Point mutations in a nanobody against an Enterococcus RelE/StbE toxin

The target is a RelE/StbE family addiction module toxin from Enterococcus.

Target sequence: MLNYRTTKRFDKDVKKLIKQGKPLEKLQTAMDLLINEEELGQEYKLHPLEPKNQIPKRWDMHIGGQSSDWVVIFYYEFEKNTIIFERTGSHSELFK

Starting nanobody sequence: EVQLVESGGGLVQPGRSLTLSCAASGFSPGFRYSGWYRQAPGKQRELVAAIYFEITVYADSVKGRFTISRDNAKNSIYLQMNSLRPEDTALYYCARFNEDSSGDLYEVWGQGTQVTVSS

Co-folded model of the target and the binder:
């Protein structure tokens, strides 16, 4: 089980999603899988985010099902046993 | 059976304060979302305030006047409403996620508590 933190950008992203009425239960499920270090199903398509030379390394996880563009961007601070949630929202909006 | 029970509503004059409470029973542990919504006659239900993990969000119309809080030991959430206006008149609902035995999350709603602000 990891400690977790969120960035100011993540908090802003979440506030937008809440005001939009997005299905926050799906985001909670994904975050709790990561926090609890549980095995992720293939539907989450977890992969390293480009460019891979970022410090710390960033990860991209898809949520919301097959046709969804919804992602969570996060990284680890392993020395502190902590996961940091950096961004969430539409992939097209986050990476335009 | 899971239940959410709102209380603390009433008739108050403009500029006064109320505290709404929402007591939960029968919920599985480990939920992250709690929220207050309101619906005035003839209008759509709107978000007032929510807590998600450690993030709080407020509707623009209540920001700076309302404060949402959570007491996990009492399994309750609260809405402190200051500087009430006639436009705040509505039926106020709390909502919360619950987890079923399969780990699936679903939203539970209370029956609502009426807040009426008039001179």
């Amino acid at each position: 089980m990891l400690n977790y933190r969120t960035t100011k950008r993540f908090d802003k992203d979440v506030k937008k999603l809440i005001k939009q009425g997005k299905p926050l239960e799906k985001l909670q499920t994904a975050m709790d899988l990561l926090i609890n270090e549980e095995e992720l199903g293939q539907e989450y398509k977890l992969h390293p985010l480009e460019p891979k030379n970022q410090i710390p390394k960033r990860w991209d996880m898809h949520i919301g099902g097959q046709s969804s563009d919804w992602v969570v961007i996060f990284y680890y601070e392993f020395e502190k046993n902590t996961i940091i949630f950096e961004r969430t929202g539409s992939h097209s909006e986050l990476f335009k | 059976e899971v239940q959410l029970v709102e209380s603390g509503g009433g008739l108050v004059q403009p500029g006064r304060s109320l505290t709404l409470s929402c007591a939960a029973s029968g919920f599985s542990p480990g939920f992250r979302y709690s929220g207050w919504y309101r619906q005035a006659p003839g209008k759509q239900r709107e978000l007032v305030a929510a807590i998600y993990f450690e993030i709080t969000v407020y509707a623009d119309s209540v920001k700076g006047r309302f404060t949402i809080s959570r007491d996990n030991a009492k399994n309750s959430i609260y809405l402190q409403m200051n500087s009430l206006r006639p436009e705040d008149t509505a039926l106020y609902y709390c909502a919360r996620f619950n987890e079923d035995s399969s780990g699936d999350l679903y939203e539970v709603w209370g029956q609502g508590t009426q807040v009426t602000v008039s001179s």

All structures and binding outcomes described here are computed predictions, not measurements.

The first mutation, E54K in the nanobody's CDR2, is expected to weaken the complex greatly. The original glutamate only grazes target Y4, yet with lysine there the nanobody cannot be placed on the target with confidence. Reversing the charge may be the problem, though such a light contact does not explain so large a loss. The starting design remains the parent sequence.

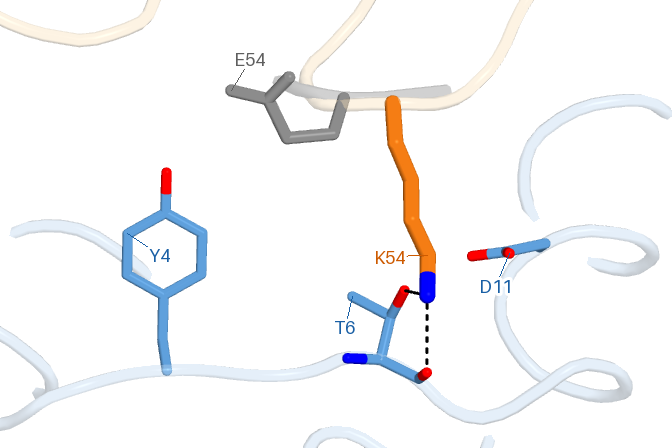
E54K with target Y4, T6 and D11, showing the old side chain in gray, the new one in orange and the target's residues in blue. The close-ups each come from a single predicted structure, whose polar contacts are dashed; the description keeps to bonds found in a majority of the models.

The T56I mutant, also in CDR2, is predicted to enhance affinity. Threonine and isoleucine both make only glancing contact with target K15. The mutation trades a hydroxyl for more hydrocarbon while keeping a branched side chain, but the contacts do not reveal why that helps. T56I is carried into the parent sequence.

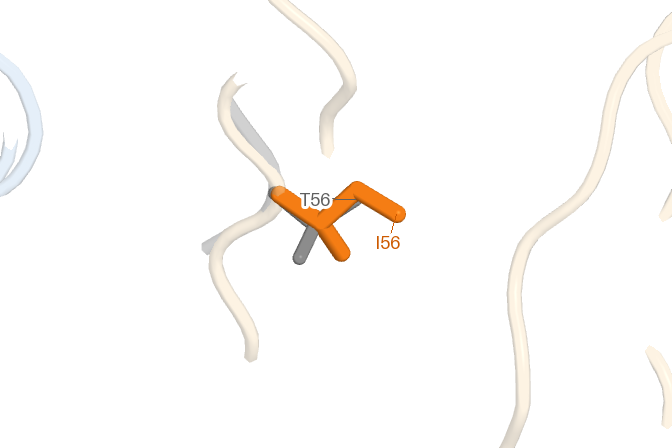
T56I, with no target residue close enough to be drawn.

With A50W in CDR2, predicted affinity falls sharply. The small alanine just reaches target I18, and the tryptophan mutant has no reliable bound arrangement. A likely reading is that a large double ring is hard to accommodate in place of a methyl group. The parent sequence keeps A50.

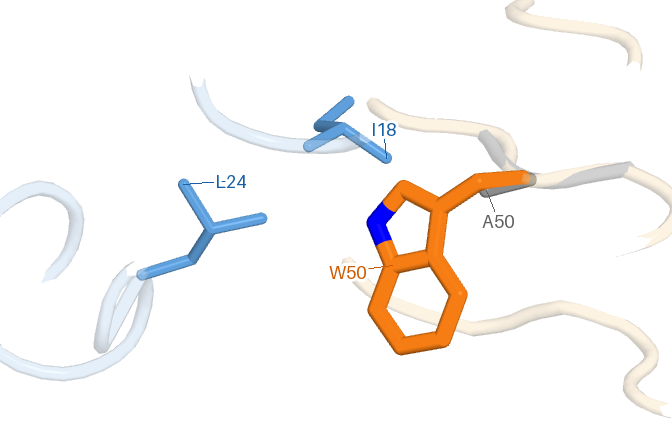
A50W laid onto the parent's pose, with target I18 and L24.

F53I, another CDR2 mutation, is expected to make the complex much weaker. The phenylalanine lies against target Y4, Q28 and M31, whereas isoleucine keeps Y4 and M31 but misses Q28. Other nanobody residues suffer too: R32 loses its hydrogen bond to target Y4, Y52 loses its hydrogen bond to the backbone of target L24, and I55 comes away from target F10. The flat ring may help seat its neighbors in a way that a branched chain cannot, and F53 stays.

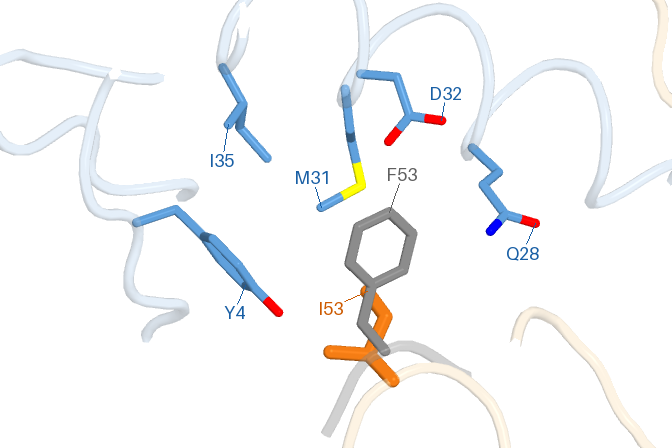
F53I with target Y4, Q28, M31, D32 and I35.

The F53H mutant is predicted to be strongly affinity-reducing. Histidine touches target Y4 and hydrogen-bonds to it, but gives up the packing against target Q28 and M31. The hydrogen bonds from nanobody R32 to target Y4 and from nanobody Y52 to the target L24 backbone disappear again. A smaller, more polar ring seems a poor substitute beside a methionine, and the mutation is dropped.

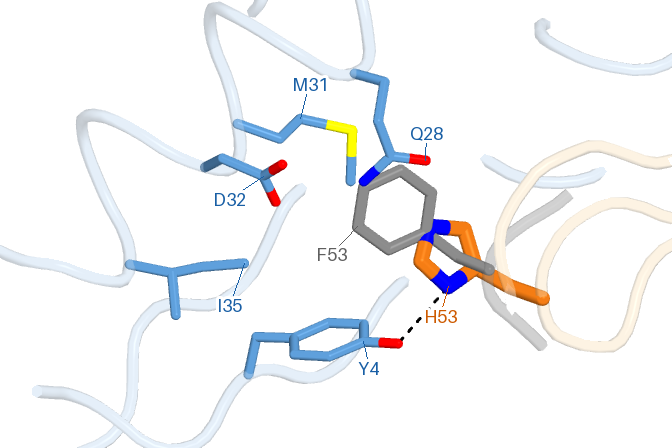
F53H with target Y4, Q28, M31, D32 and I35.

Under R32Y in CDR1, the modelled affinity drops steeply. In the parent, arginine hydrogen-bonds to target Y4, rests against Q28 and forms a salt bridge with the target's D32. The tyrosine mutant yields no trustworthy placement, so its contacts cannot be compared. A rigid, neutral ring probably suits this polar, acidic patch less well than a flexible, positive chain. R32 is retained.

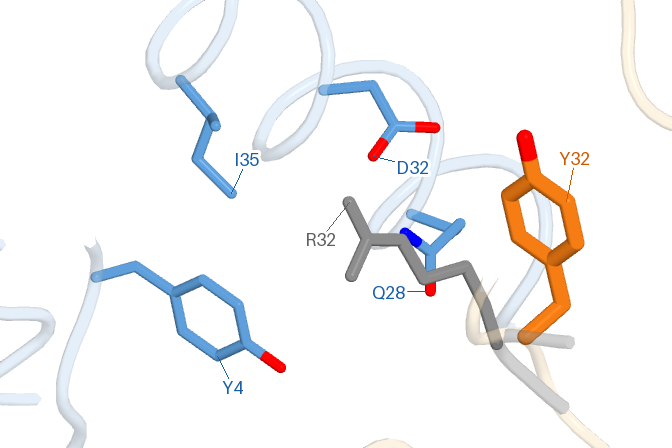
R32Y with target Y4, Q28, D32 and I35.

Y52F in CDR2 is expected to strengthen the complex. The tyrosine sits among target V14, L24, L27 and Q28 and hydrogen-bonds to the backbone of L24 and Q28. Phenylalanine lacks the hydroxyl and loses those bonds, but it keeps all the packing and adds target M31. These helical residues are mostly nonpolar, so burying a hydroxyl among them may cost more than its hydrogen bonds repay. Y52F joins T56I in the parent sequence.

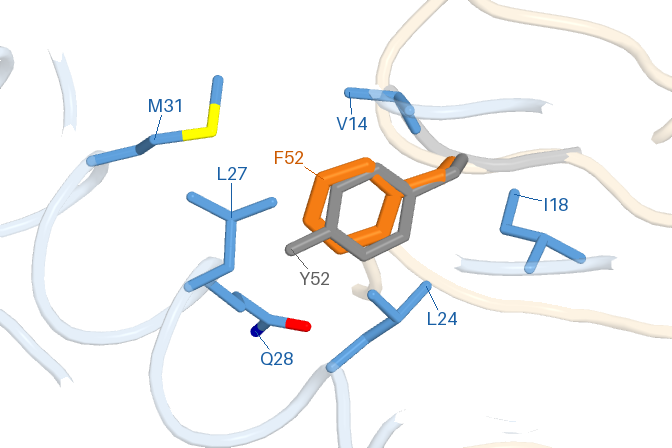
Y52F with target V14, I18, L24, L27, Q28 and M31.

For the F53R mutant, the prediction is a large reduction in affinity. In the current parent, F53 contacts target Y4, Q28, M31 and I35. Arginine keeps the packing against M31, hydrogen-bonds to Y4 and forms a salt bridge with target D32. However, the nanobody shifts, and its E54, F97 and L105 lose their packing against target Y4, L24 and Q28, respectively. The new polar bonds apparently cannot make up for the fit of the phenyl ring, so F53 remains.

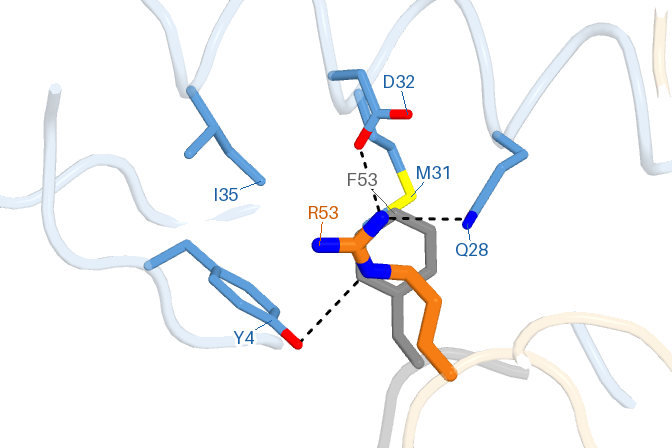
F53R with target Y4, Q28, M31, D32 and I35.

With F31G in CDR1, predicted affinity rises. The phenylalanine has no consistent contact with the target, and glycine only brushes target Q28. The larger changes are next door: the backbones of nanobody G30 and R32 both gain hydrogen bonds to target Q28, and nanobody Y33 moves its contact from target L24 to I18. Glycine allows backbone shapes that other residues resist, which may let the loop settle against the helix. F31G is added to the parent sequence.

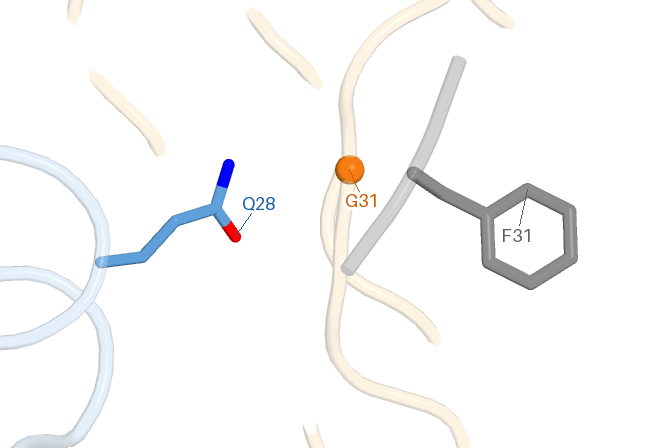
F31G with target Q28.

I56V in CDR2 is expected to leave the complex about as stable as before. Valine is one carbon smaller than isoleucine, and both sit at the very edge of contact with target K15. Taken with T56I, this suggests a preference for a nonpolar side chain of either size, although the contacts offer no reason for it. The parent sequence keeps I56.

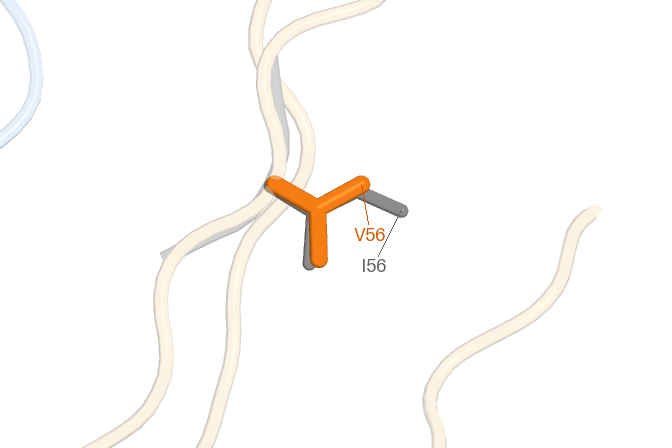
I56V, with no target residue near enough to appear.

The CDR3 mutant L105N is predicted to reduce affinity. Leucine lies against target E25 and Q28. Asparagine preserves both contacts and adds hydrogen bonds to target Q28 and T29, while nanobody F53 picks up target I35. These gains do not account for the outcome. One possibility is that pulling the amide out of water costs more than the new bonds return. L105 stays.

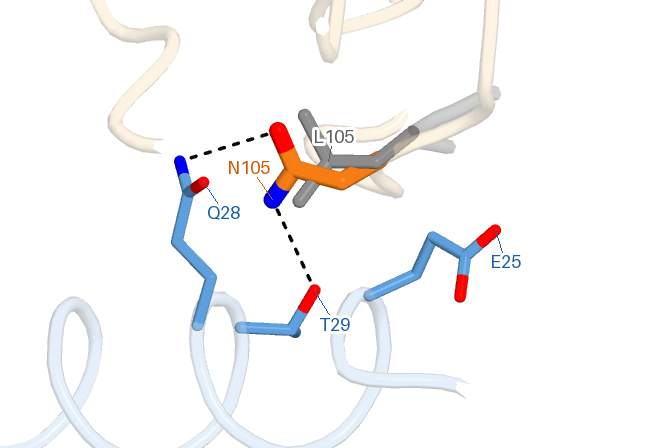
L105N with target E25, Q28 and T29.

Under V57A in CDR2, the computed affinity hardly moves. Valine touches target K15, I18 and K19, while the shorter alanine still reaches K15 and I18. Nanobody Y33 also loses its contact with target I18. The lost packing seems to contribute little, but with no clear gain the parent sequence keeps V57.

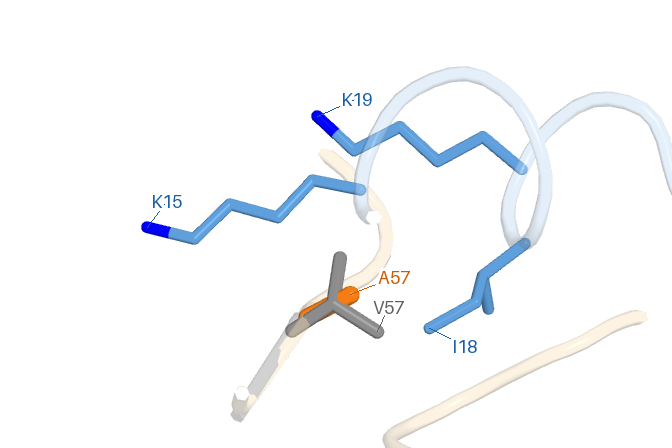
V57A with target K15, I18 and K19.

R32K in CDR1 is expected to leave the strength of the complex essentially unchanged. Lysine keeps arginine's packing and backbone hydrogen bond with target Q28, but not the salt bridge with target D32. That particular bridge therefore looks dispensable, at least while the side chain remains long, flexible and positive. The mutation is not carried forward.

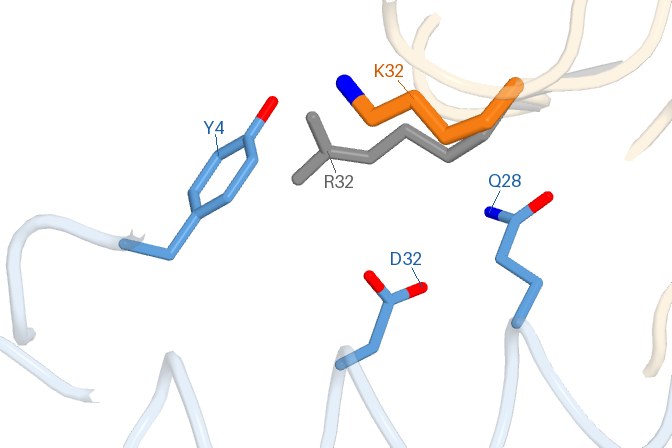
R32K with target Y4, Q28 and D32.

The F97L mutant in CDR3 is predicted to be roughly affinity-neutral. Phenylalanine covers target L24 and E25, and leucine reaches only E25. Meanwhile, nanobody Y33 gains contact with target L24, which may compensate for the missing ring. Nanobody R32 loses its salt bridge with target D32, again with little apparent cost. F97 remains in the parent sequence.

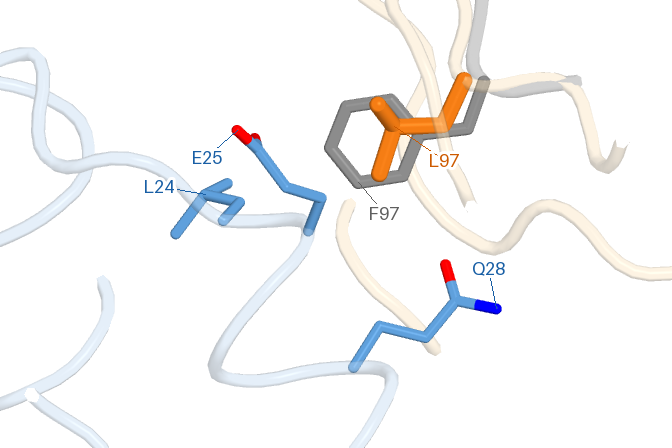
F97L with target L24, E25 and Q28.

With R32W, predicted affinity goes down. Tryptophan holds on to the packing and backbone hydrogen bond with target Q28, but the salt bridge with target D32 is gone, as is the hydrogen bond from nanobody E54 to target Y4. Since lysine also lacks the bridge and is tolerated, the likelier causes are aromatic bulk or the loss of positive charge. Either would also fit R32Y. The parent sequence keeps its arginine.

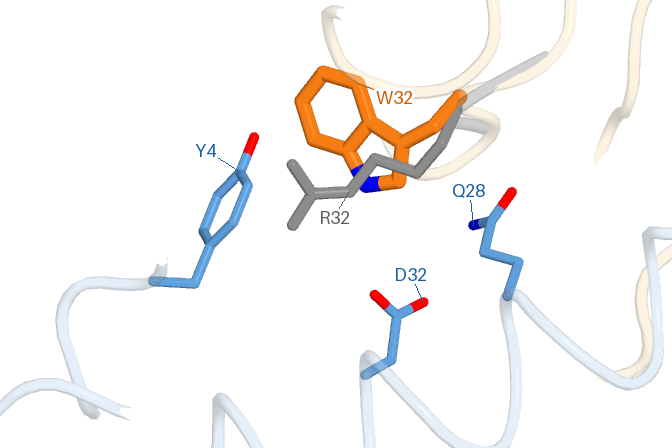
R32W with target Y4, Q28 and D32.

V57W is expected to make little difference to the stability of the complex. Tryptophan meets target K15, I18 and K19, just as valine does. Around it, nanobody Y33 switches from target I18 to L24, the framework residue L47 loses target I18, and nanobody F52 loses target V14. With both alanine and tryptophan tolerated, this spot seems forgiving of size, perhaps because the target's flexible lysines can adjust. V57 is kept.

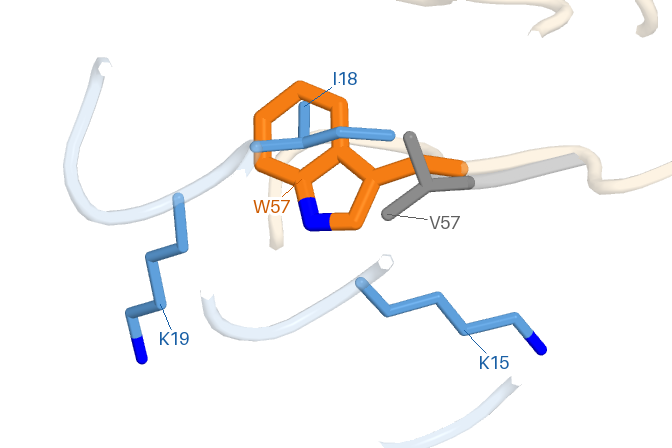
V57W with target K15, I18 and K19.

When A50W is made on the current parent sequence, the modelled affinity moves far downward. Alanine only skims target I18, whereas tryptophan presses against both V14 and I18. Nanobody F52 in turn loses target V14, and nanobody I55 loses target K15. The nanobody's Y33 also trades target I18 for L24, and its F53 gains target I35. The big ring appears to make its contacts at its neighbors' expense, consistent with crowding in the earlier A50W mutant too. A50 stays.

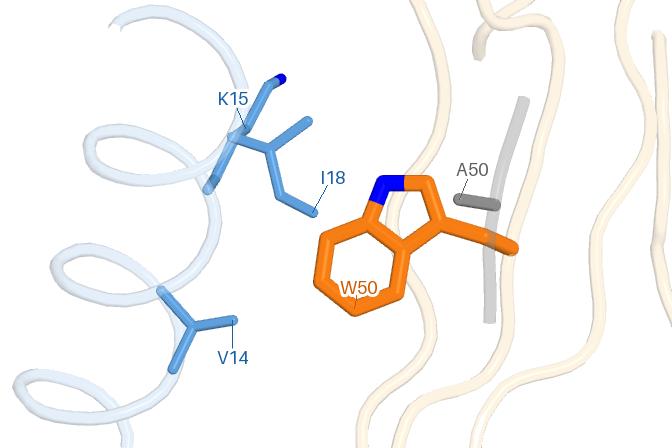
A50W with target V14, K15 and I18.

The E54D mutant in CDR2 is predicted to have about the same affinity as its parent. Glutamate now both hydrogen-bonds to target Y4 and lies against it, and the shorter aspartate keeps only the hydrogen bond. Alongside E54K, this suggests that the acidic group matters more than the length of the chain carrying it. The parent sequence keeps E54.

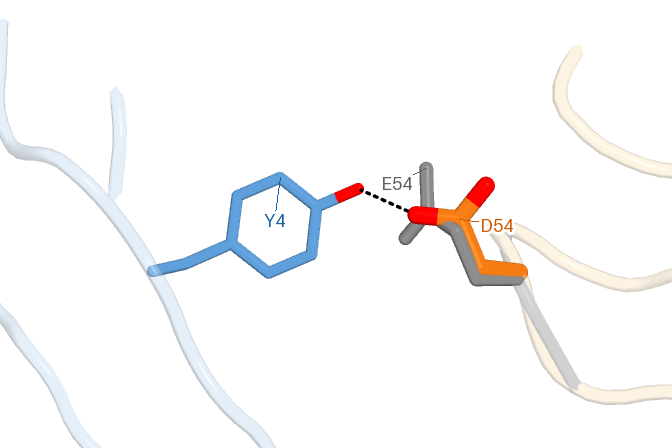
E54D with target Y4.

The best design in the series combines T56I, Y52F and F31G. It is predicted to bind far better than the starting nanobody, and its interface is modelled with confidence.

Final sequence: EVQLVESGGGLVQPGRSLTLSCAASGFSPGGRYSGWYRQAPGKQRELVAAIFFEIIVYADSVKGRFTISRDNAKNSIYLQMNSLRPEDTALYYCARFNEDSSGDLYEVWGQGTQVTVSS

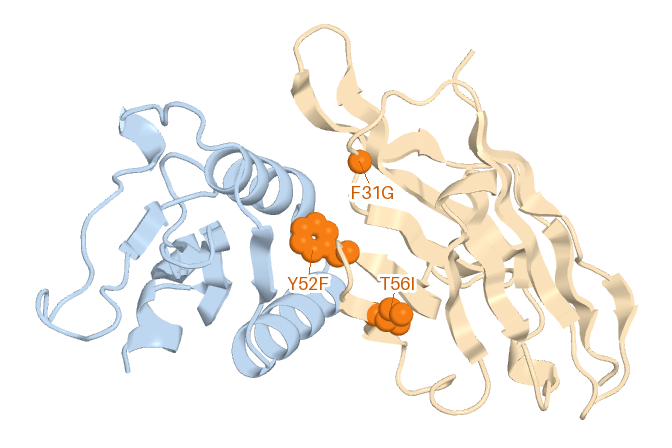
The whole final complex, with the target in pale blue, the nanobody in pale orange and the side chains that differ from the start as orange spheres.

Against this target, the predictions favor a hydrophobic CDR2 laid across the helices. Nanobody position 52 does better with phenylalanine than tyrosine among target V14, L24, L27, Q28 and M31. Position 53 strongly prefers phenylalanine to isoleucine, histidine or arginine against target Y4, Q28 and M31. Around this core, the nanobody is best served by a small residue at 50, an acidic one at 54 facing target Y4, and isoleucine or valine at 56. Nanobody I55 covers target F10, D11, V14 and K15, nanobody Y33 and L47 meet target I18, and nanobody D60 pairs with target K19, but no mutant tests these positions.

Outside CDR2, the predictions favor glycine at nanobody position 31, with the neighboring backbone hydrogen-bonded to target Q28, along with arginine or lysine at 32 and leucine over asparagine at 105. Positions 57 and 97 tolerate the nonpolar replacements tried. The changes to avoid are bulk at 50, aromatic rings at 32, lysine at 54, and trading nonpolar side chains at 53 or 105 for extra hydrogen bonds or salt bridges.